The starting design was a 118-residue nanobody that sat against a protein acetyllysine N-acetyltransferase from Bacillales, using a face of its framework as well as its CDR loops. Every structure described here, and every gain, loss or tie, was computed rather than measured.

Target sequence: MAIERLREWLLSSNNTVILTGAGMSTESGVPDFRSASGWWKQMDPRTVATTEALTDHYSLFHEFYKTRIENLEKVAPHEGHHILADWERRGLVSLIATQNVDGFHQLAGSQSVEELHGSIRSIRCHRCQQAAVMASFLNKASCAHCGGKLRPNVVLFGESLPQASWHRSMAAIKTAELVLVIGTSLEVYPVNQLPMMTTGKTVYINMDISQQTTPFDLTVRGKIKEVLQKLQI

Starting design: QVQLVESGGGLVQPGGSLRLSCAASGFTFSDSYMNWYRQVPGQGLEWVTSINSAGDTYYADSVKGRFTVSRDNPKSTVSLQMNSLKPEDTGVYYCMAVELSIGFPRHWGQGTQVTVSS

The two are predicted to dock like this:
Amino acid sequence: MAIERLREWLLSSNNTVILTGAGMSTESGVPDFRSASGWWKQMDPRTVATTEALTDHYSLFHEFYKTRIENLEKVAPHEGHHILADWERRGLVSLIATQNVDGFHQLAGSQSVEELHGSIRSIRCHRCQQAAVMASFLNKASCAHCGGKLRPNVVLFGESLPQASWHRSMAAIKTAELVLVIGTSLEVYPVNQLPMMTTGKTVYINMDISQQTTPFDLTVRGKIKEVLQKLQI
Amino acid sequence: QVQLVESGGGLVQPGGSLRLSCAASGFTFSDSYMNWYRQVPGQGLEWVTSINSAGDTYYADSVKGRFTVSRDNPKSTVSLQMNSLKPEDTGVYYCMAVELSIGFPRHWGQGTQVTVSS
Repeated sequence: MAIERLREWLLSSNNTVILTGAGMSTESGVPDFRSASGWWKQMDPRTVATTEALTDHYSLFHEFYKTRIENLEKVAPHEGHHILADWERRGLVSLIATQNVDGFHQLAGSQSVEELHGSIRSIRCHRCQQAAVMASFLNKASCAHCGGKLRPNVVLFGESLPQASWHRSMAAIKTAELVLVIGTSLEVYPVNQLPMMTTGKTVYINMDISQQTTPFDLTVRGKIKEVLQKLQI
Repeated sequence: QVQLVESGGGLVQPGGSLRLSCAASGFTFSDSYMNWYRQVPGQGLEWVTSINSAGDTYYADSVKGRFTVSRDNPKSTVSLQMNSLKPEDTGVYYCMAVELSIGFPRHWGQGTQVTVSS
């Protein structure tokens, strides 16, 4: 019943926007660092993915991100990522806004992707903001221009979101007829506010729905890959 | 001009084999994430397999154990060996490349028909 209703809404919508989080990529083998079972070295990422850790504990910060980058090279988008890209190609999806930094939507062929928390696949200097190559970060090199510390282009705790991506995502959701929220607990401000900005229908798709208190028009429990495959669109 | 050209499709009986090839030009092939999709009549595109720039391979559940993807970077080709073919493998097979550069540029081939029928 829920799957059939979601299929009907997806096919009848003229403007669908998708918001994804870490749960979208766990079936590819990417740890959900928001869950204690996904924590690196049993450390809460809110203590490592920070500007303070970058500044005052750089070796720990660097090892955390180097490990994540190296592990990403061992995994790939799953069938669900490719399904969402196919929906976009067929005009069923206008935009994917994602909390994920892994680039898997793009690797699966999605073109209209807003990375609300940035990307782990590109590097910049924290001091002068100039781009740097990945090899320099992995080798723990200093910025060639100013000697500053290199970092991935992820949004650290305490930093502002990329303003252009945020505004485009917000504008798209406000005018959407259908918003799918996939694989996120919606615990991270300000992204957790996005689903309620639409006047359209909202759908929540997640493996665990028992803790979600936001009033979605439809909730679908299941493994993300399996739910998306069952839609058969 | 970027081009991806698929070849090797045809008619084969159930249980048979085919080898598809995708010849690439116009981009740095060794820095690409290569994909095969198929379009089964009455359905959208179905992801079949991927091979990353390092040669690691990934397969959809429906083809795992029967299909093998490979790449030859000097020749700028990706190949798909399809064994133990079934009627449900019938469709148009597309090669798709994602460049591992800013913006993740994406390129599609025009497809090659595979028909599995007695």

The binder's Y33 (CDR1), V98 and F104 (both CDR3) gathered around target L107. Its Y58 (CDR2) lay on the target loop at V75 and A76, and its R106 (CDR3) reached target residues G109 to Q111. In the framework, Y37 and W47 met target H82, L45 touched target D86 and R89, and D61 formed a salt bridge with target K225.

Step 1 paired Y33V with N35L in CDR1, and predicted binding suffered badly. Y33 had rested on target L107, while N35 only grazed target H82 and L107. The variant could not be placed reliably on the target. Valine may have been too short to stand in for the ring, but the two mutations were not separated.

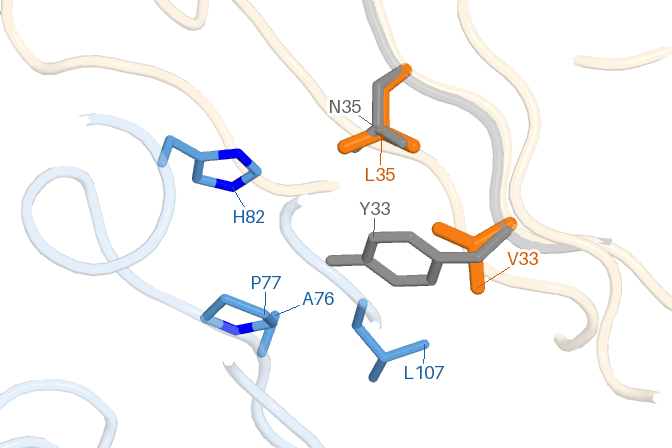
Y33V and N35L, laid onto the earlier pose near target A76, P77, H82 and L107, with old side chains gray, new ones orange and target residues blue. Here and below, any dashes link polar atoms that lie close in one sampled model; the description keeps to bonds found in a majority of the models.

Carrying S50F in CDR2 and V98A in CDR3, the modelled complex of step 2 appeared far less stable than the baseline, the best design so far. S50 had lightly touched target H82, and V98 had leaned on target L107. No dependable pose emerged. Crowding near the histidine and thinner packing on the leucine were both possible causes.

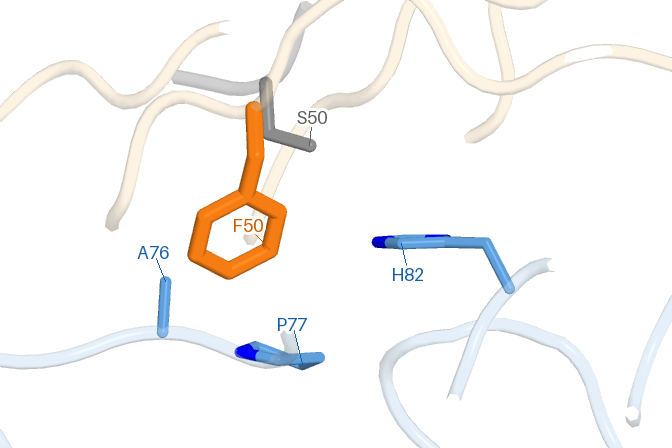
S50F beside target A76, P77 and H82.

If I had to sum up the prediction for step 3, D56R with Y58L in CDR2, it would be much worse. D56 had scarcely reached target E73, whereas R56 hydrogen-bonded to the backbone of target K74. Position 58 moved from target V75 and A76 to H78 and E79 as the binder shifted. Binder Y33 took up target H82 and binder N52 bonded to the target V75 backbone, but framework Y37 lost its hold on target H82 and A108. The new bonds apparently did not repay that loss.

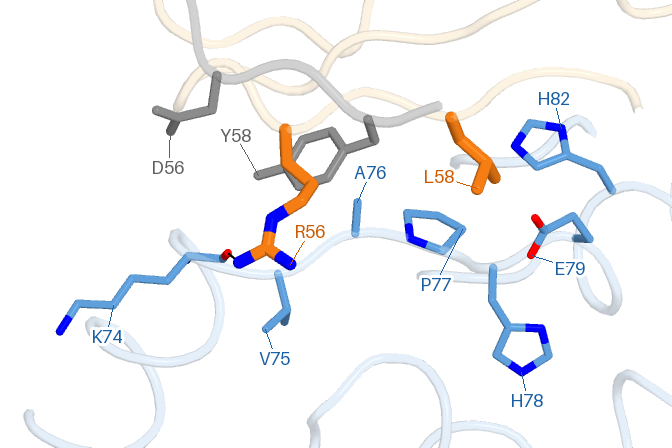
Y58L and D56R with target K74 through E79 and H82.

My reading of step 4 was that Y58R alone greatly weakened predicted binding. The arginine kept target A76 but left V75, reaching over to lie on target S28 and bond to its backbone. Despite small gains elsewhere, binder Y37 stopped packing against target H82, and binder K64 came near the like charge of target K225. A long, charged chain seemed a poor match for this loop surface.

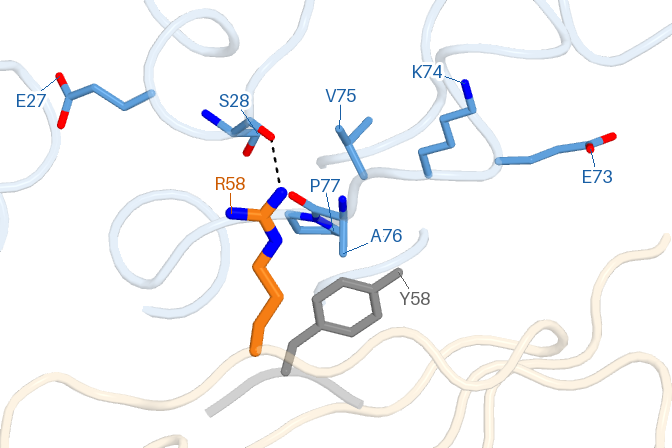
Y58R with target E27, S28 and E73 through P77.

For Y33G, in step 5, computed binding was far lower. Glycine removed the whole side chain that had covered target L107, and the binder found no convincing position. This suggested that the ring was a main support, although added flexibility in CDR1 could also have contributed.

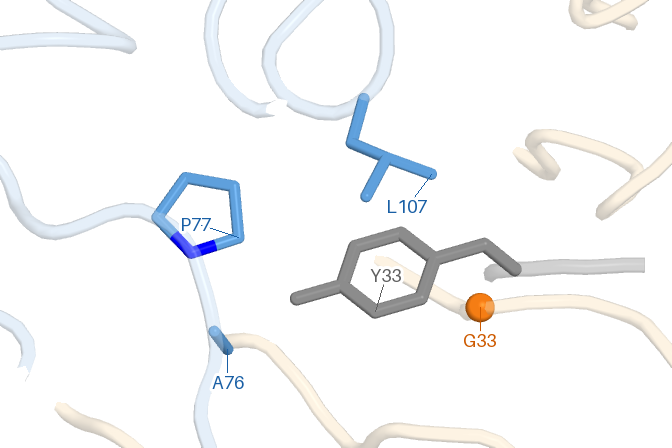
Y33G opposite target A76, P77 and L107.

On the matter of V98T, step 6, predicted binding suffered heavily. Threonine sat against target L107 as valine had, and binder Y33 even gained target A76, so the contacts did not explain the drop. The two side chains are nearly the same shape, and one possibility was the cost of burying a hydroxyl beside a leucine.

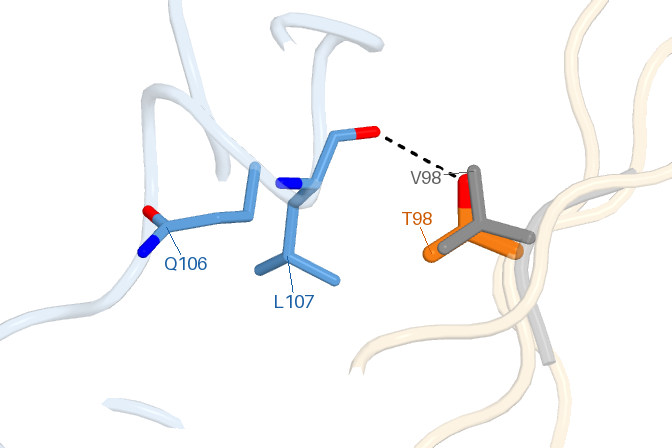
V98T next to target Q106 and L107.

With Y58N in step 7, the modelled complex appeared much less stable than the baseline. No trustworthy pose remained. Asparagine is small and polar, and presumably could not by itself replace the broad surface that tyrosine had laid over target V75 and A76.

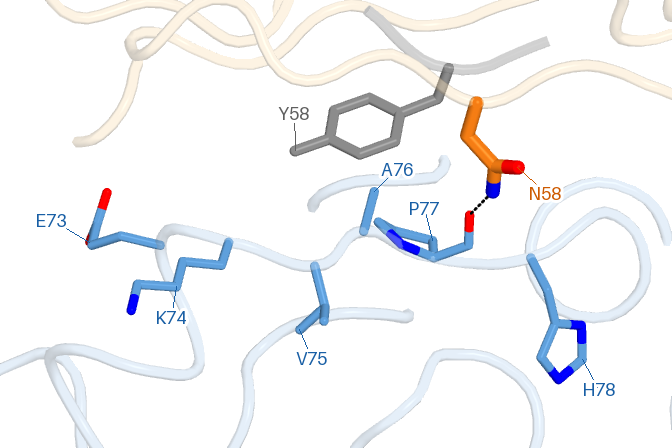
Y58N along target E73 through H78.

In a word, the prediction for R106T in step 8 was better. The arginine had stretched across target G109 and Q111 and bonded to the backbone of target S110. Threonine exchanged all of that for a hydrogen bond to target Q111. A short side chain loses less freedom on binding, which may have made the smaller contact more profitable. R106T was carried forward into the new baseline.

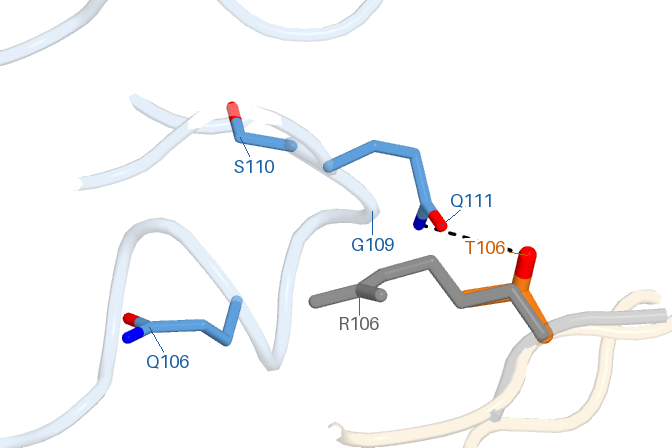
R106T with target Q106, G109, S110 and Q111.

Step 9 tried Y33D, and my guess from the model was that it weakened binding severely. In the baseline, Y33 lay against target P77 and L107. The variant took a different pose, with D33 hydrogen-bonded to target S160. A carboxylate is costly to strip of water, which probably made the original nonpolar patch unwelcoming.

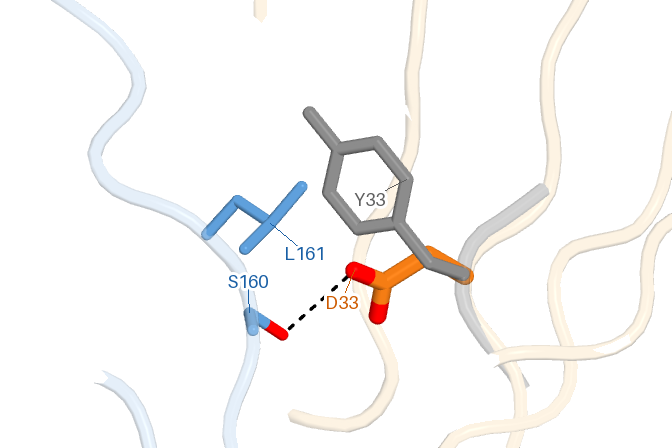
Y33D near target S160 and L161, with the old binder laid onto the new pose.

For M96R with F104Y, both in CDR3, expected binding in step 10 was lower. M96 had only brushed target A108 and G109, while R96 bonded to the backbone of target Q106 and L107. Y104 kept the phenylalanine's contacts with target Q106, L107 and R121. Although some contacts were gained elsewhere, binder T106 lost its bond to target Q111, and binder Y37 and Y58 lost their packing on target H82 and K74, respectively. Those losses may have outweighed the gains, but neither mutation could be blamed alone.

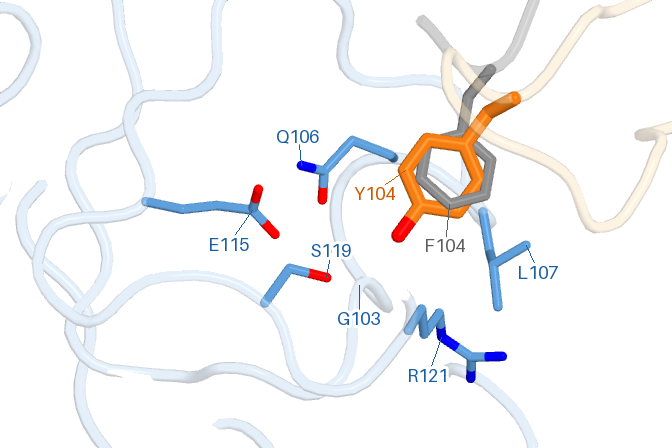
F104Y among target G103, Q106, L107, E115, S119 and R121.

As for Y33D with Y58S, in step 11, predicted binding fell steeply. The pair removed one ring from target P77 and L107 and another from target K74, V75 and A76, where Y58 had also bonded to the backbone of target E73 and K74. The variant had no reliable placement. Y33D had already been very damaging alone, so little could be learned about the serine.

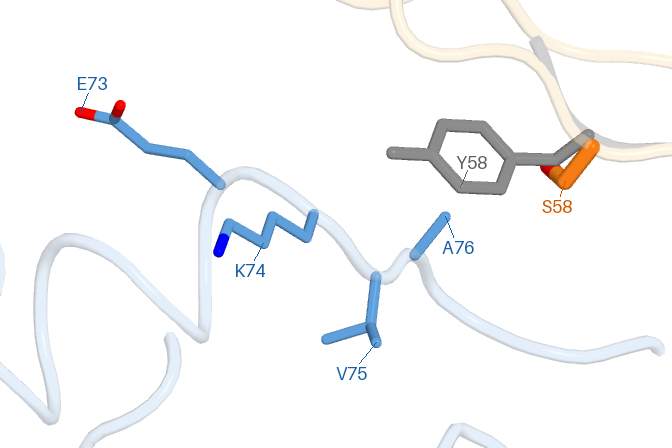
Y58S, laid onto the earlier pose beside target E73, K74, V75 and A76.

Carrying S50T and Y58T, the modelled complex of step 12 appeared about as stable as the baseline. T58 gave up the tyrosine's packing and backbone bonds and merely skimmed target A76 and P77. However, T50 turned a faint contact with target H82 into a hydrogen bond, and binder Y33 and N52 both bonded to the backbone of target V75. These gains plausibly offset the missing ring. The baseline stayed as it was.

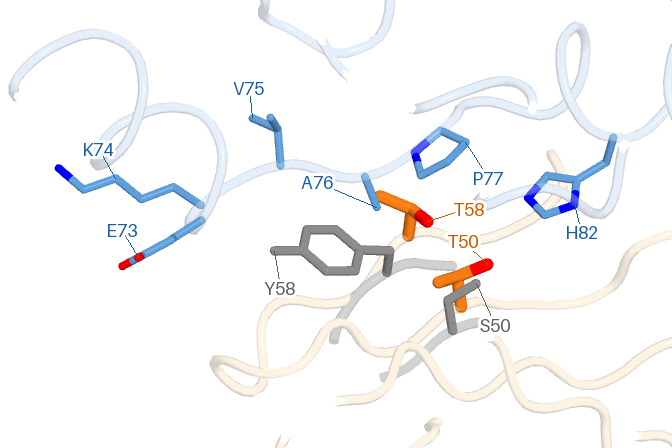
Y58T and S50T with target E73 through P77 and H82.

Step 13 combined D31S with T106R, and my one word for its prediction would be worse. Position 31, in CDR1, had no lasting contact with the target before or after. R106 returned to its old arrangement along target G109, S110 and Q111, giving up the threonine's hydrogen bond. Since this reversed step 8, the arginine was the likelier cause.

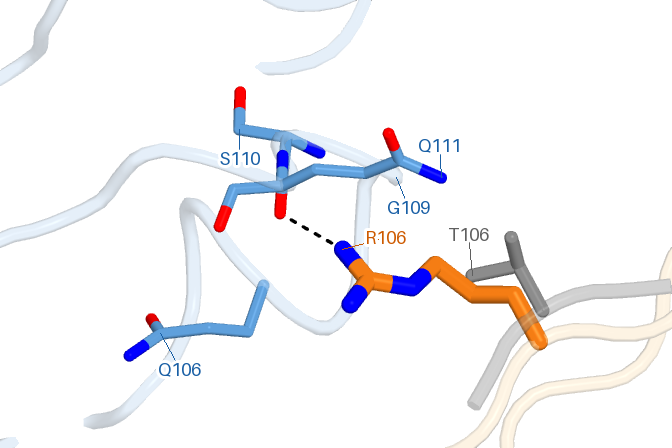
T106R with target Q106, G109, S110 and Q111.

My guess for step 14, going by the model, was that V98F with F104Y weakened binding greatly. Both original residues had pressed on target L107, and with both enlarged no credible pose was found. Overcrowding was a reasonable inference. F104Y had kept its contacts in step 10, which cast some suspicion on V98F without isolating it.

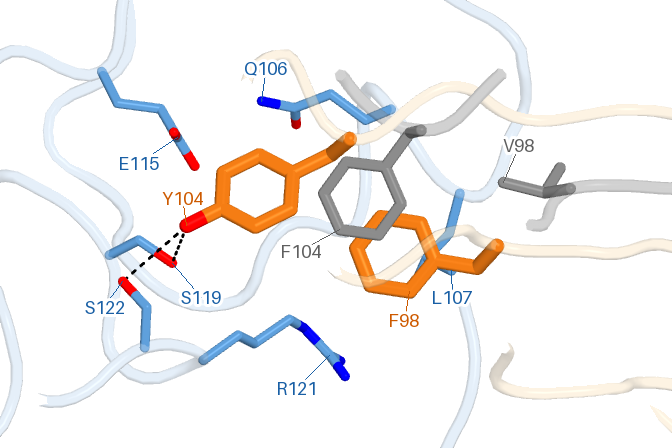
F104Y and V98F among target Q106, L107, E115, S119, R121 and S122.

For Y33K with F104P, in step 15, predicted binding was much lower. Both rings flanking target L107 were gone, and the binder could not be positioned with any certainty. Lysine would bring charge to a nonpolar patch, and proline could bend CDR3 while covering less of target Q106 and R121. Either might have been enough.

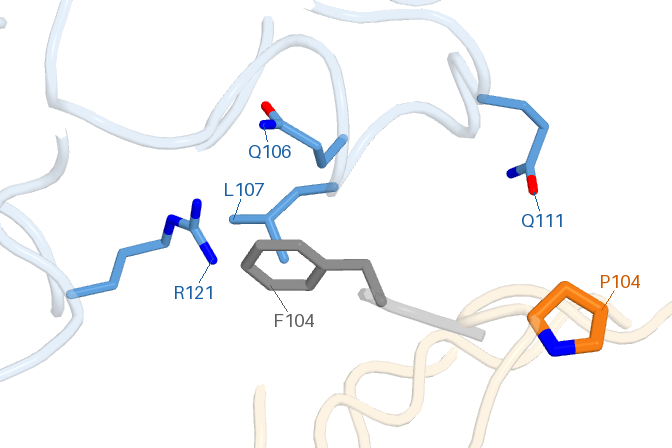
F104P, laid onto the earlier pose near target Q106, L107, Q111 and R121.

When it came to Y33Q, in step 16, computed binding suffered sharply. Glutamine still touched target L107 and added a bond to its backbone, but it no longer covered target P77. Binder Y58 also slipped off target K74, and binder D61 lost its backbone bond to target E79. An extra hydrogen bond seemed no substitute for a flat ring here.

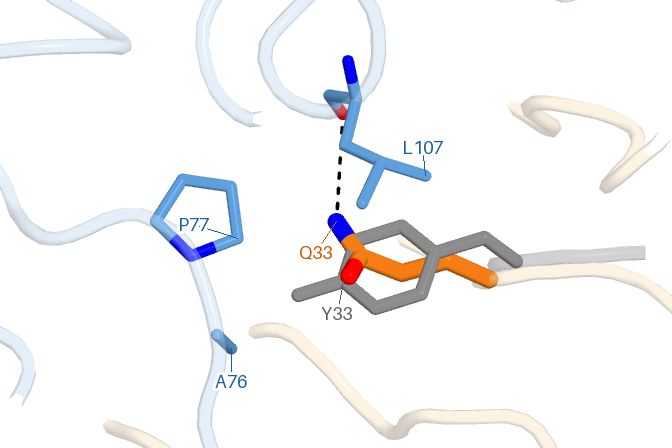
Y33Q facing target A76, P77 and L107.

Carrying Y33F and Y58F, the modelled complex of step 17 appeared more stable than the baseline. Each mutation kept the ring and removed its hydroxyl. F33 held target P77 and L107 and added A76. F58 stayed on target K74, V75 and A76 without the tyrosine's backbone bonds, which suggested that those bonds were dispensable. Plain rings may have been easier to bury, though the gain could not be assigned to either one. Both were kept.

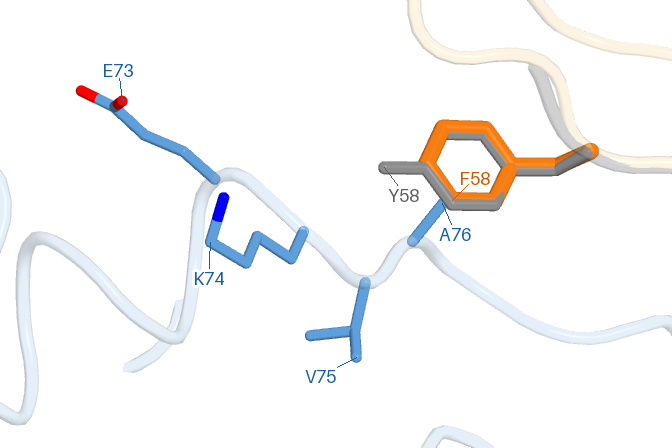
Y58F against target E73, K74, V75 and A76.

The best design overall carried Y33F, Y58F and R106T. It was predicted to bind far better than the start, and its interface was modelled with confidence.

Final design: QVQLVESGGGLVQPGGSLRLSCAASGFTFSDSFMNWYRQVPGQGLEWVTSINSAGDTFYADSVKGRFTVSRDNPKSTVSLQMNSLKPEDTGVYYCMAVELSIGFPTHWGQGTQVTVSS

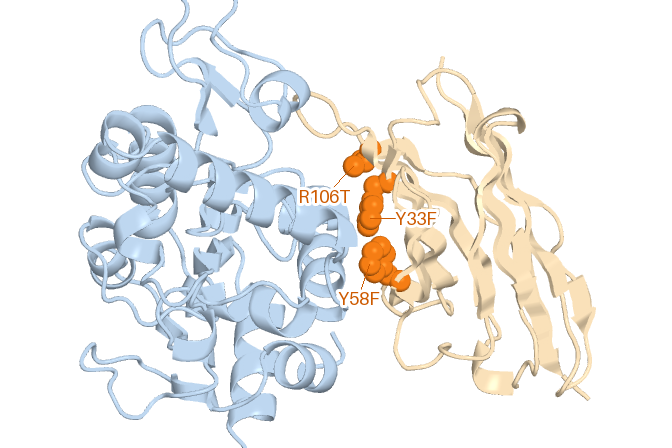
The whole final complex, with the target pale blue, the binder pale orange and the side chains changed from the start as orange spheres.

Against this target, the predictions favored nonpolar cover over L107 and the loop from K74 to P77. Binder position 33 needed an aromatic ring, and every variant with a small, polar or charged residue there fared far worse. Valine at 98 and phenylalanine at 104 completed the cluster around the leucine. Binder position 58 did best with a ring, although threonine was tolerated alongside S50T. At binder position 106, a short threonine bonding to target Q111 was preferred to arginine.

The binder's Y37, L45, W47 and D61 were never mutated, but they held the target's helical residues E79, H82, D86, R89 and K225 in both the starting and final models. The predictions favored preserving those contacts, avoiding added polarity or bulk at binder position 98, and not trading the ring at 33 for an extra hydrogen bond.